Client: The target is a DUF6894 domain-containing protein from Methylobacterium: MARYRFHCTNGLECVFDARGADIRAAGRLPLRARRVAVDVMRALSDRTDWSEWQVSVHDLTGRRVMVQPFRQLVGDRPLAA

The starting antibody Fv, numbered sequentially along each chain, is: VH: QVQLQESGPGLVKPSETLSLTCSVSGGEFSGYLWTWIRQPPGKGLEWVGYIRDDGSANYNPSLKSRITISVAPSKNHFSLELTSMTAADTAVYYCARSEGENNREIAYWGQGTLVTVSS VL: DIVMTQSPVSLPVTPGEPASISCNSSQSSQKAPITRIVDWYLQKPGQSPKLMIYLNSLRDFGVPDRFSGSGSGTDFTLKISRVEAEDVGVYYCMQSTPTSTTFGPGTRVDIK

The predicted pose of the binder on its target:
Amino acid sequence: MARYRFHCTNGLECVFDARGADIRAAGRLPLRARRVAVDVMRALSDRTDWSEWQVSVHDLTGRRVMVQPFRQLVGDRPLAA
Amino acid sequence: QVQLQESGPGLVKPSETLSLTCSVSGGEFSGYLWTWIRQPPGKGLEWVGYIRDDGSANYNPSLKSRITISVAPSKNHFSLELTSMTAADTAVYYCARSEGENNREIAYWGQGTLVTVSS
Amino acid sequence: DIVMTQSPVSLPVTPGEPASISCNSSQSSQKAPITRIVDWYLQKPGQSPKLMIYLNSLRDFGVPDRFSGSGSGTDFTLKISRVEAEDVGVYYCMQSTPTSTTFGPGTRVDIK
């Protein structure tokens, strides 16, 4: 089990994850990244274009361990324009 | 470890077209933004443009009418053409790989090549 | 297009002392929870630029922990807790918009 932070960014702006989450195994990181991405989209519900957004996953030293594009986490097709 | 190397002429006449190629080795080509940055002697860095491995490109608005960036993923190359060169275009030209969207995190740079515009 | 400014233009330092470099963006602040982001680059004499800090505060691979970044909104800072001779060079901040990428004008750090 290790602690990770799940920052969401499109390279222009970022929603930083100040608290992070404890994850039992590295194979579970994509599931948490999906949850974080969905939470960000719900919190910013007036936005319709998520095509450049990614979840950037970091350990507590700040090292990036994974990048997950939102388009890969939100099902088989993008949201309608 | 990914390495980038610029190649092309070091001298270009006014009004002619600059053509540069960046050769990429030692890393993944797909999934990144491939960018050109230039630096006039003694001055700061200026972004020229970038291209995705699928061929979609984004150009600096101040140069956009003169830029063409192309990608050849099967050869691990991408290129820059800049038309109608003037003395103001004299610079060191860098190719680079960006790790993030919108040209963020430009982590790997070529050594740069000086291009001088002179008659 | 955005305008990036940096201060100071030139920063002479004594080895072992701290250094601080500021970057300001003409882009307006975002409403919470959204924050604007910058990256920082060092260009050592005779070398290509090197990514040092990204996402305002995260160190790139191999960057010593004496380097730190902070800031939000329109104002961003890079700090070196104890300057070493190898830290000499020009530091650039960088920010993007949907249509452009803009570097700051640079801050020259040199040993006095």
């Amino acid at each position: 089990m290790a602690r990770y932070r799940f920052h969401c960014t499109n390279g222009l702006e970022c929603v930083f994850d100040a608290r992070g989450a404890d994850i039992r195994a590295a194979g579970r990181l994509p599931l948490r990244a999906r949850r974080v991405a969905v939470d960000v989209m719900r919190a910013l519900s007036d936005r319709t274009d998520w095509s450049e957004w990614q979840v950037s996953v970091h350990d507590l030293t700040g090292r990036r361990v994974m990048v997950q594009p939102f388009r890969q986490l939100v099902g088989d097709r993008p949201l309608a324009a | 470890q990914v390495q980038l190397q610029e190649s092309g002429p070091g001298l270009v006449k006014p009004s002619e077209t600059l053509s540069l190629t960046c050769s990429v080795s030692g890393g993944e080509f797909s999934g990144y933004l491939w960018t050109w940055i230039r630096q006039p002697p003694g001055k700061g860095l200026e972004w020229v443009g970038y291209i995705r491995d699928d061929g979609s490109a984004n150009y600096n608005p101040s140069l956009k009418s003169r830029i063409t960036i192309s990608v050849a993923p099967s050869k691990n190359h991408f290129s820059l053409e800049l038309t109608s060169m003037t003395a103001a275009d004299t610079a060191v030209y860098y190719c680079a790989r960006s790790e993030g969207e919108n040209n963020r995190e430009i982590a790997y740079w070529g050594q740069g090549t000086l291009v001088t515009v002179s008659s | 297009d955005i305008v990036m400014t940096q201060s100071p233009v030139s920063l002479p330092v004594t080895p072992g002392e701290p250094a601080s470099i500021s970057c300001n963006s003409s882009q307006s602040s975002q409403k919470a929870p959204i924050t604007r982001i910058v990256d920082w680059y060092l260009q050592k004499p005779g070398q290509s630029p090197k990514l040092m800090i990204y996402l305002n505060s995260l160190r790139d691979f191999g960057v010593p922990d004496r380097f730190s970044g902070s800031g939000s909104g329109t104002d961003f800072t890079l700090k070196i807790s104890r300057v070493e001779a190898e830290d000499v060079g020009v530091y650039y901040c960088m920010q993007s918009t949907p249509t452009s990428t803009t570097f700051g004008p640079g801050t020259r750090v040199d040993i006095k």

Consultant: All structures and binding outcomes here are predictions from modelled complexes, not measurements.

Client: The first step is VH Asn102Phe in CDR-H3. The asparagine hydrogen-bonds to target Glu52 and the Asn10 backbone, and rests against Gly11 and Leu12. Would this likely compromise the hold?

Consultant: Yes, likely severely, and no reliable pose emerges. Phenylalanine is bulkier and cannot make an amide's hydrogen bonds, which may unsettle the loop. The starting design remains the reference, our best so far.

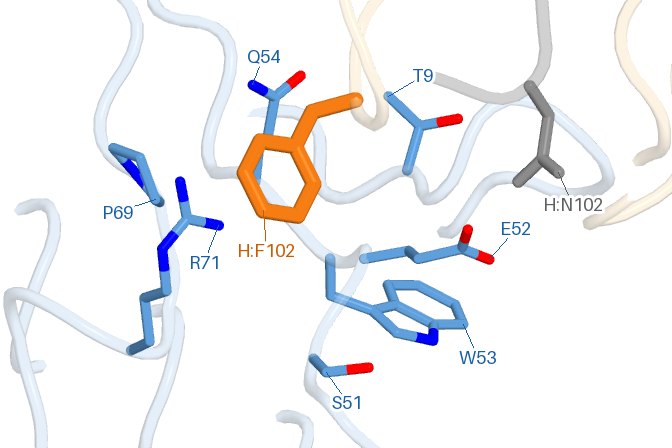
VH Asn102Phe is overlaid on the earlier pose near target Glu52, Trp53 and Gln54, with the old side chain gray, the new one orange and target residues blue. Only one of the repeated predictions is pictured each time, with dashes for its possible hydrogen bonds; the text follows the consensus of the predictions, so the two can differ.

Client: VL Leu58 in CDR-L2 touches target His58. Up, down or flat for Leu58Phe?

Consultant: Up, in the prediction, making this the new reference. The ring reaches target His7, Phe16 and Gly62 as well as His58. Its broad face probably covers this aromatic patch better, although VL Leu55 lets go of target Phe16, and VH Asn102 of target Gly11.

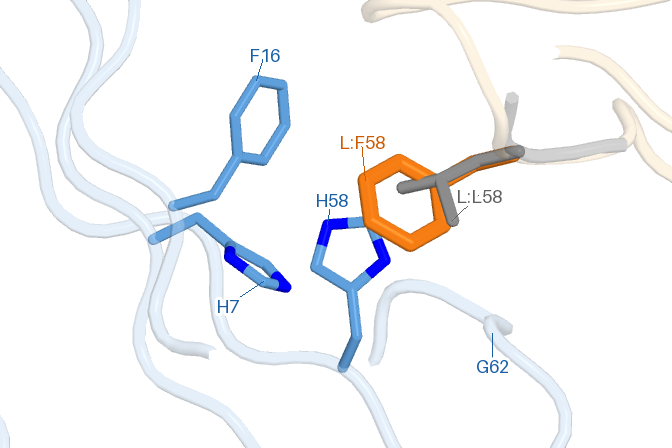
VL Leu58Phe is shown with target His7, Phe16, His58 and Gly62.

Client: VH Arg104 lies against target Gly11 and Leu12 and forms a salt bridge with Glu52. Does Arg104Lys leave affinity intact?

Consultant: No, predicted affinity drops. Lysine keeps only the Leu12 contact, and new contacts from VH Asn102 do not compensate. Charge alone seems insufficient; arginine's flat, hydrogen-bonding tip may matter.

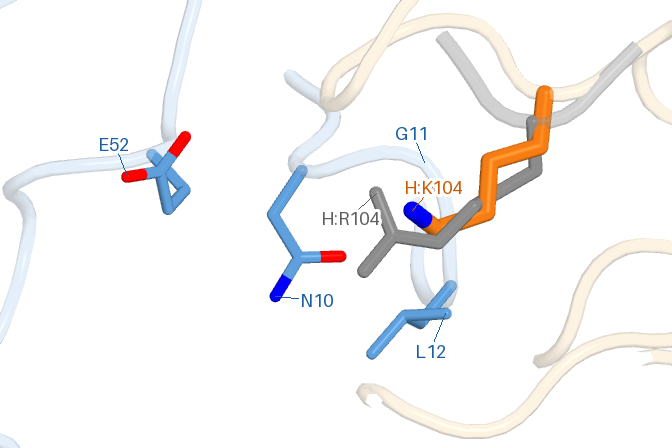
VH Arg104Lys is shown with target Asn10, Gly11, Leu12 and Glu52.

Client: In CDR-L1, VL Pro33 touches target Val15 and Leu44, while VL Thr35 touches target Phe16 and pairs backbone to backbone with Cys14. What is expected of Pro33Ile with Thr35Arg?

Consultant: Probably diminished binding. Arginine preserves threonine's contacts, but isoleucine loses Val15. VL Lys31 gains target Leu44, while VL Ile37 loses target Glu13. These small shifts do not reveal which change is responsible.

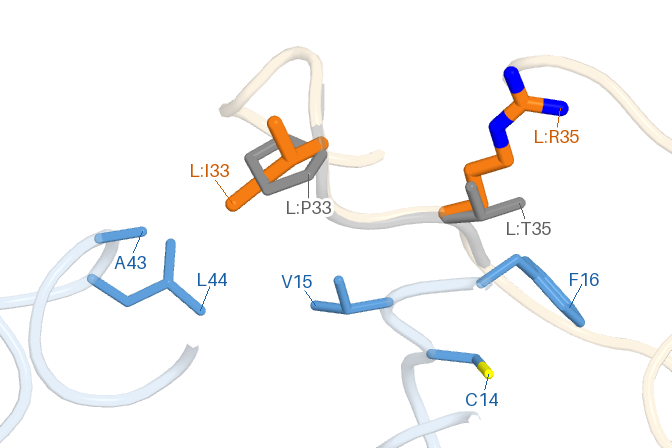
VL Pro33Ile and Thr35Arg are shown with target Cys14, Val15, Phe16 and Leu44.

Client: VL Ile34 contacts target Glu13 and Leu44. VL Ile37 spans target Gly11 through Cys14 plus Phe16, with a backbone hydrogen bond to Leu12. Is Ile34Ala with Ile37Lys beneficial, detrimental or neutral?

Consultant: Strongly detrimental by prediction, with no dependable pose. Alanine removes hydrophobic surface and lysine brings charge into a closely packed spot. Either could be the cause.

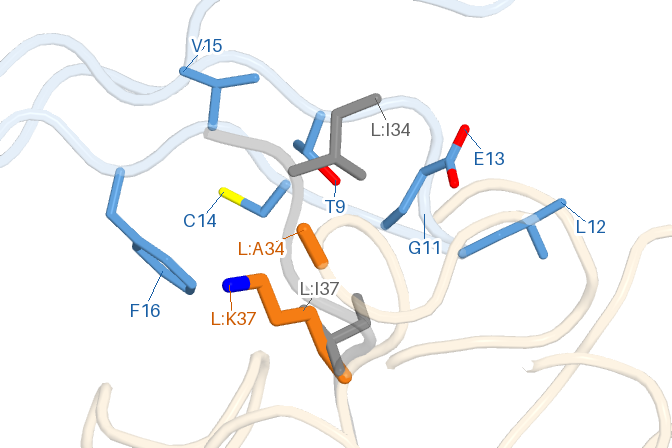
VL Ile34Ala and Ile37Lys are overlaid on the earlier pose beside target Gly11 through Phe16.

Client: VH Glu99 grazes target Arg64, and VL Pro98 in CDR-L3 rests on target Leu12. Does VH Glu99Asp with VL Pro98Gly improve binding?

Consultant: No, computed binding stays about the same, so the reference stands. Aspartate makes no lasting contact, glycine only brushes Leu12, and VH Arg104 gains a hydrogen bond to the target Gly11 backbone. The original contacts may be peripheral, or that gain may offset them.

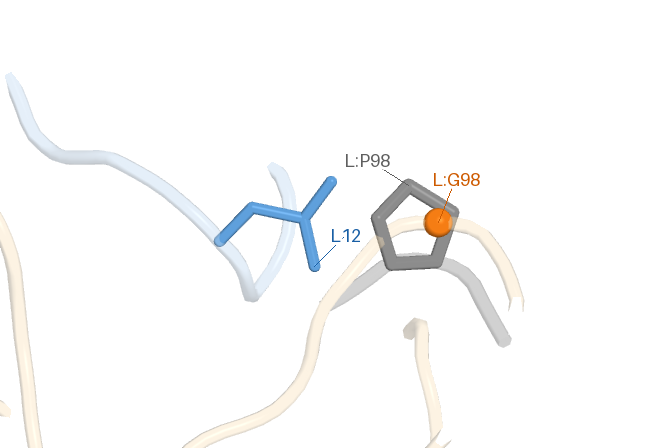
VL Pro98Gly is shown with target Leu12.

Client: VL Ser96 just reaches target Leu12. Would Ser96Arg likely weaken the hold?

Consultant: Yes, likely by a lot. Yet arginine packs against Leu12 and hydrogen-bonds to the Gly11 backbone, while VH Asn102 and Asn103 gain target Gln54 and Arg64, respectively. The contacts do not explain the loss; a large charged residue may be costly to accommodate here.

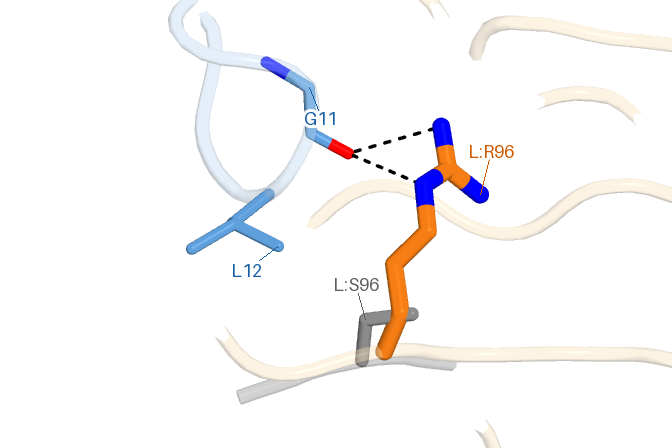
VL Ser96Arg is shown with target Gly11 and Leu12.

Client: Framework residue VL Tyr54 lies against target His58 and Arg64. Up, down or flat for Tyr54Trp?

Consultant: Far down, as predicted, and the pose becomes uncertain. Tryptophan's double ring may be too wide for a space that suits tyrosine.

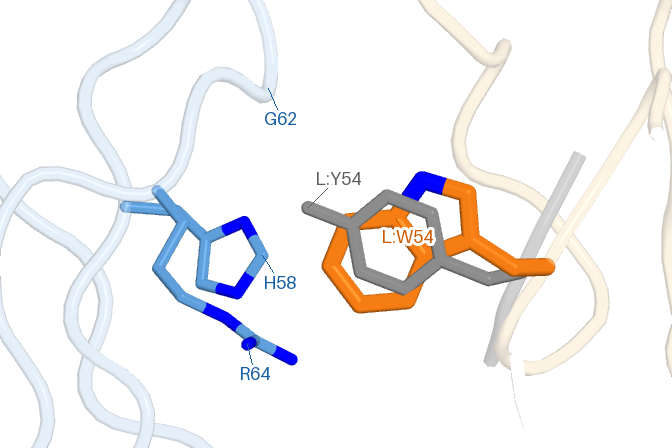
VL Tyr54Trp is shown with target His58, Gly62 and Arg64.

Client: VL Ser57 in CDR-L2 has no consistent target contact. Does Ser57Met leave affinity intact?

Consultant: Predicted affinity actually increases, and this becomes the reference. Methionine reaches target Phe16, and VH Asn102 regains target Gly11. The long, flexible, nonpolar side chain probably covers aromatic surface that serine cannot reach.

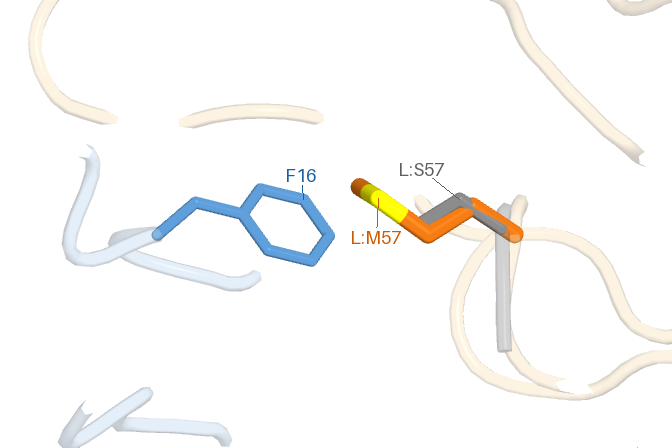
VL Ser57Met is shown with target Phe16.

Client: On this reference, VH Asn102 bonds to target Asn10 and Glu52 and touches Gly11 and Leu12. What is expected of Asn102Phe now?

Consultant: Probably much diminished binding. The ring settles on target Gln54 and Pro69 instead. VH Glu101 and Arg104 gain salt bridges to target Arg71 and Glu52, respectively, but these apparently cannot replace asparagine's anchoring.

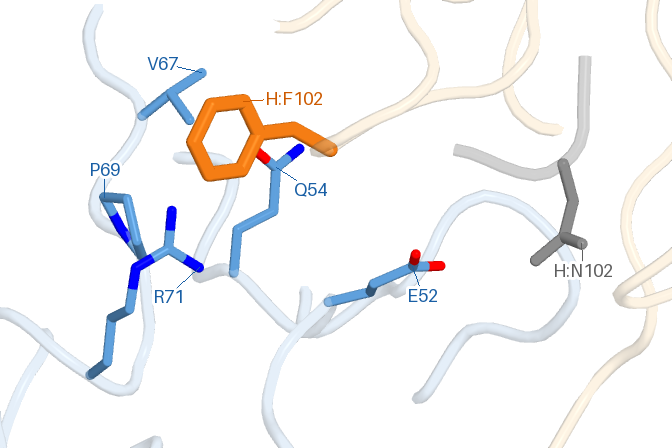
VH Asn102Phe is shown near target Gln54, Pro69 and Arg71, with the old binder overlaid on the new pose.

Client: VL Thr35 has its backbone bond to target Cys14 and its Phe16 contact, while VL Arg36 skims target Leu12 and Glu13. Which label fits Thr35Gln with Arg36Lys: beneficial, detrimental or neutral?

Consultant: Beneficial in the model, so both carry forward into the reference. Each keeps its predecessor's contacts, and VL Gln30 loses a hydrogen bond to target Glu13. That leaves the gain unexplained, and neither change can take the credit alone.

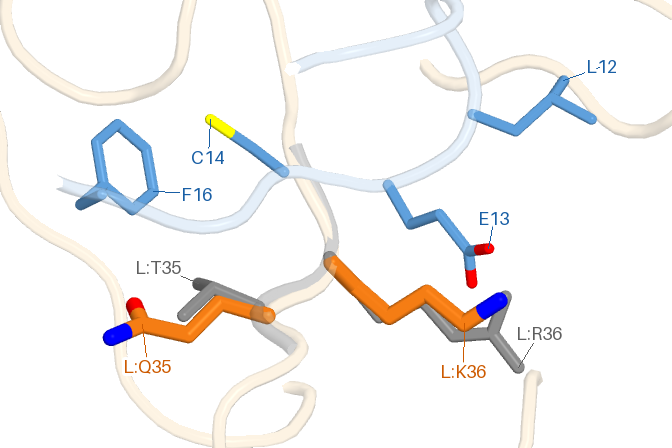
VL Thr35Gln and Arg36Lys are shown with target Leu12, Glu13, Cys14 and Phe16.

Client: VH Asn102 retains its contacts with target Asn10 through Leu12 and Glu52. Does Asn102Phe improve binding in this background?

Consultant: No, it is predicted to bind worse. Phenylalanine lies against target Glu52, Pro69 and Arg71, away from the Asn10 loop. Three backgrounds now suggest that nonpolar packing cannot substitute for those hydrogen bonds.

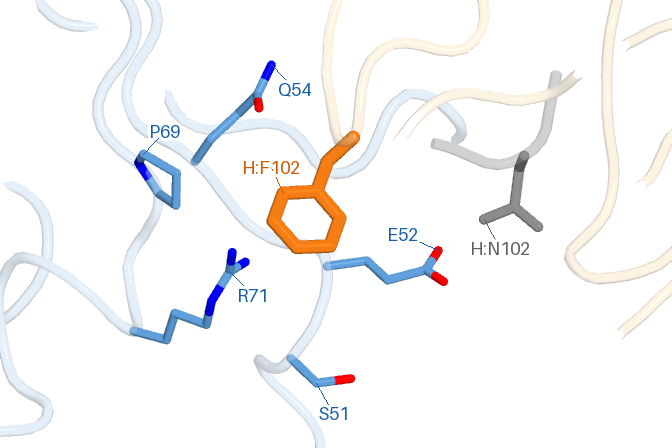
VH Asn102Phe is shown near target Glu52, Pro69 and Arg71, with the old binder overlaid on the new pose.

Client: VH Asn103 makes no sustained target contact. Would Asn103Asp likely compromise the hold?

Consultant: Yes, it likely would. Aspartate gains a salt bridge with target Arg64 and a hydrogen bond to Gln54, and VH Arg52 and Arg104 pair with target Glu52. However, VH Asn102 loses its bond to the target Asn10 backbone. The new attractions may pull CDR-H3 from a better position.

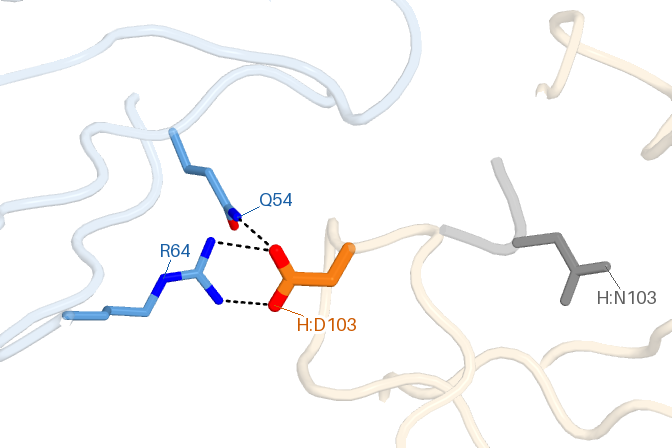
VH Asn103Asp is shown with target Gln54 and Arg64, with the old binder overlaid on the new pose.

Client: VL Pro33 sits on target Val15 and Leu44. Up, down or flat for Pro33Gly?

Consultant: Flat by prediction, so we keep proline. Glycine only skims target Cys14 and Val15, while VL Lys31 and Lys36 gain salt bridges to target Asp46 and Glu13, respectively. Proline's packing seems dispensable, or those bridges compensate.

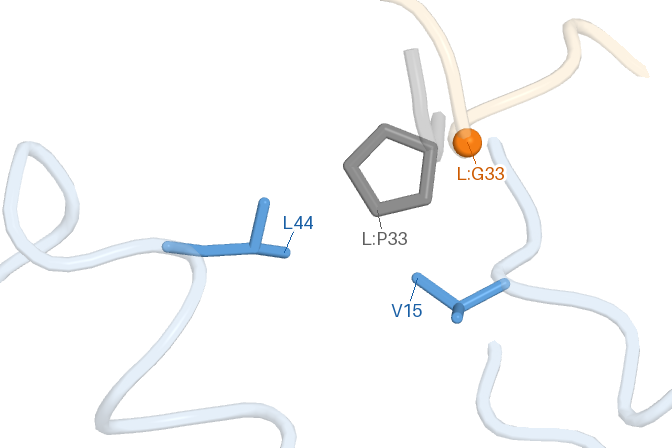
VL Pro33Gly is shown with target Val15 and Leu44.

Client: VL Leu55 contacts target Thr9. Does Leu55Val leave affinity intact?

Consultant: No, predicted affinity drops sharply. Valine touches target Cys14 and Phe16 instead, and VL Phe58 trades target Gly62 for Phe16. The shorter, beta-branched side chain probably alters how CDR-L2 sits.

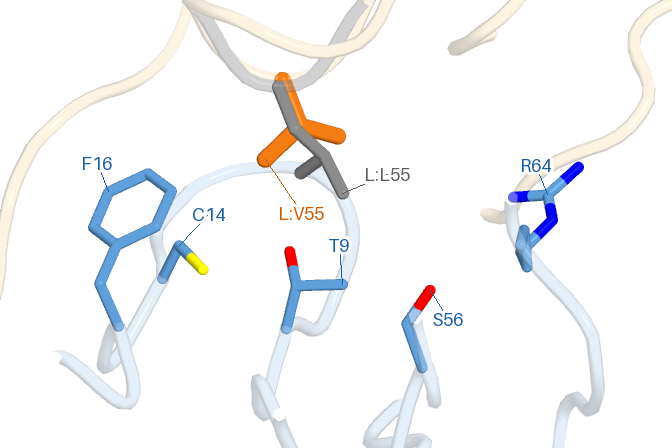
VL Leu55Val is shown with target Thr9, Cys14 and Phe16.

Client: VH Arg104 now touches target Gly11 and hydrogen-bonds to its backbone. What is expected of Arg104Tyr?

Consultant: Probably far weaker binding. Tyrosine packs against Gly11 and Leu12 without that bond, and VH Asn102 loses its bond to target Asn10. Like lysine, it seems unable to reproduce arginine's shape and hydrogen bonding.

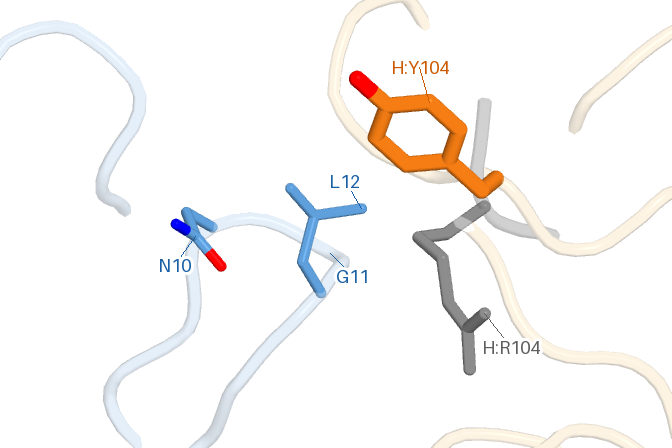
VH Arg104Tyr is shown with target Asn10, Gly11 and Leu12.

Client: Which design is best overall?

Consultant: The one carrying VL Thr35Gln, Arg36Lys, Ser57Met and Leu58Phe. It is predicted to bind far better than the start, with a confidently modelled interface: VH: QVQLQESGPGLVKPSETLSLTCSVSGGEFSGYLWTWIRQPPGKGLEWVGYIRDDGSANYNPSLKSRITISVAPSKNHFSLELTSMTAADTAVYYCARSEGENNREIAYWGQGTLVTVSS VL: DIVMTQSPVSLPVTPGEPASISCNSSQSSQKAPIQKIVDWYLQKPGQSPKLMIYLNMFRDFGVPDRFSGSGSGTDFTLKISRVEAEDVGVYYCMQSTPTSTTFGPGTRVDIK

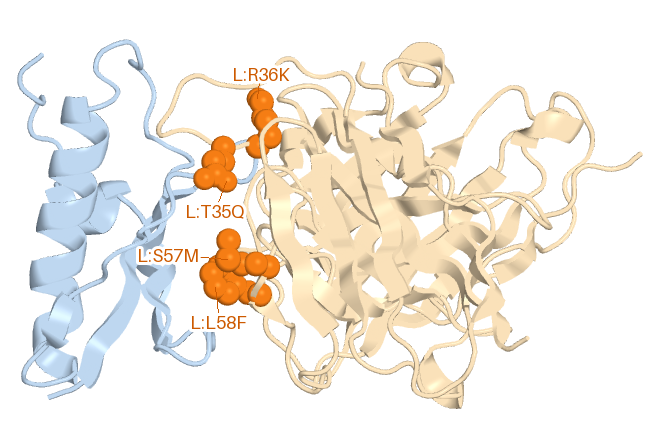
The final complex shows the target in pale blue, the binder in pale orange and the changed side chains as orange spheres.

Client: What does this target want from a binder?

Consultant: The predictions favor precise polar contacts along the target loop from Asn10 to Cys14. VH Asn102 and Arg104 bond to its backbone, as does the main chain of VL Gln35, while VL Ile34 and Ile37 supply hydrophobic packing. VH Glu105 also pairs with target Arg64, though it is untested.

On the neighboring surface, they favor well-fitted nonpolar and aromatic side chains: VL Met57 on target Phe16, VL Phe58 on target His7, His58 and Gly62, VL Leu55 on target Thr9, and VL Tyr54 on target His58 and Arg64. VL positions 33 and 98 appear to tolerate glycine.

They disfavor phenylalanine at VH 102, aspartate at VH 103, lysine or tyrosine at VH 104, tryptophan at VL 54, valine at VL 55 and arginine at VL 96, along with the VL pairs Pro33Ile with Thr35Arg and Ile34Ala with Ile37Lys. Extra salt bridges do not appear to repay disturbing the hydrogen bonds to the target's loop.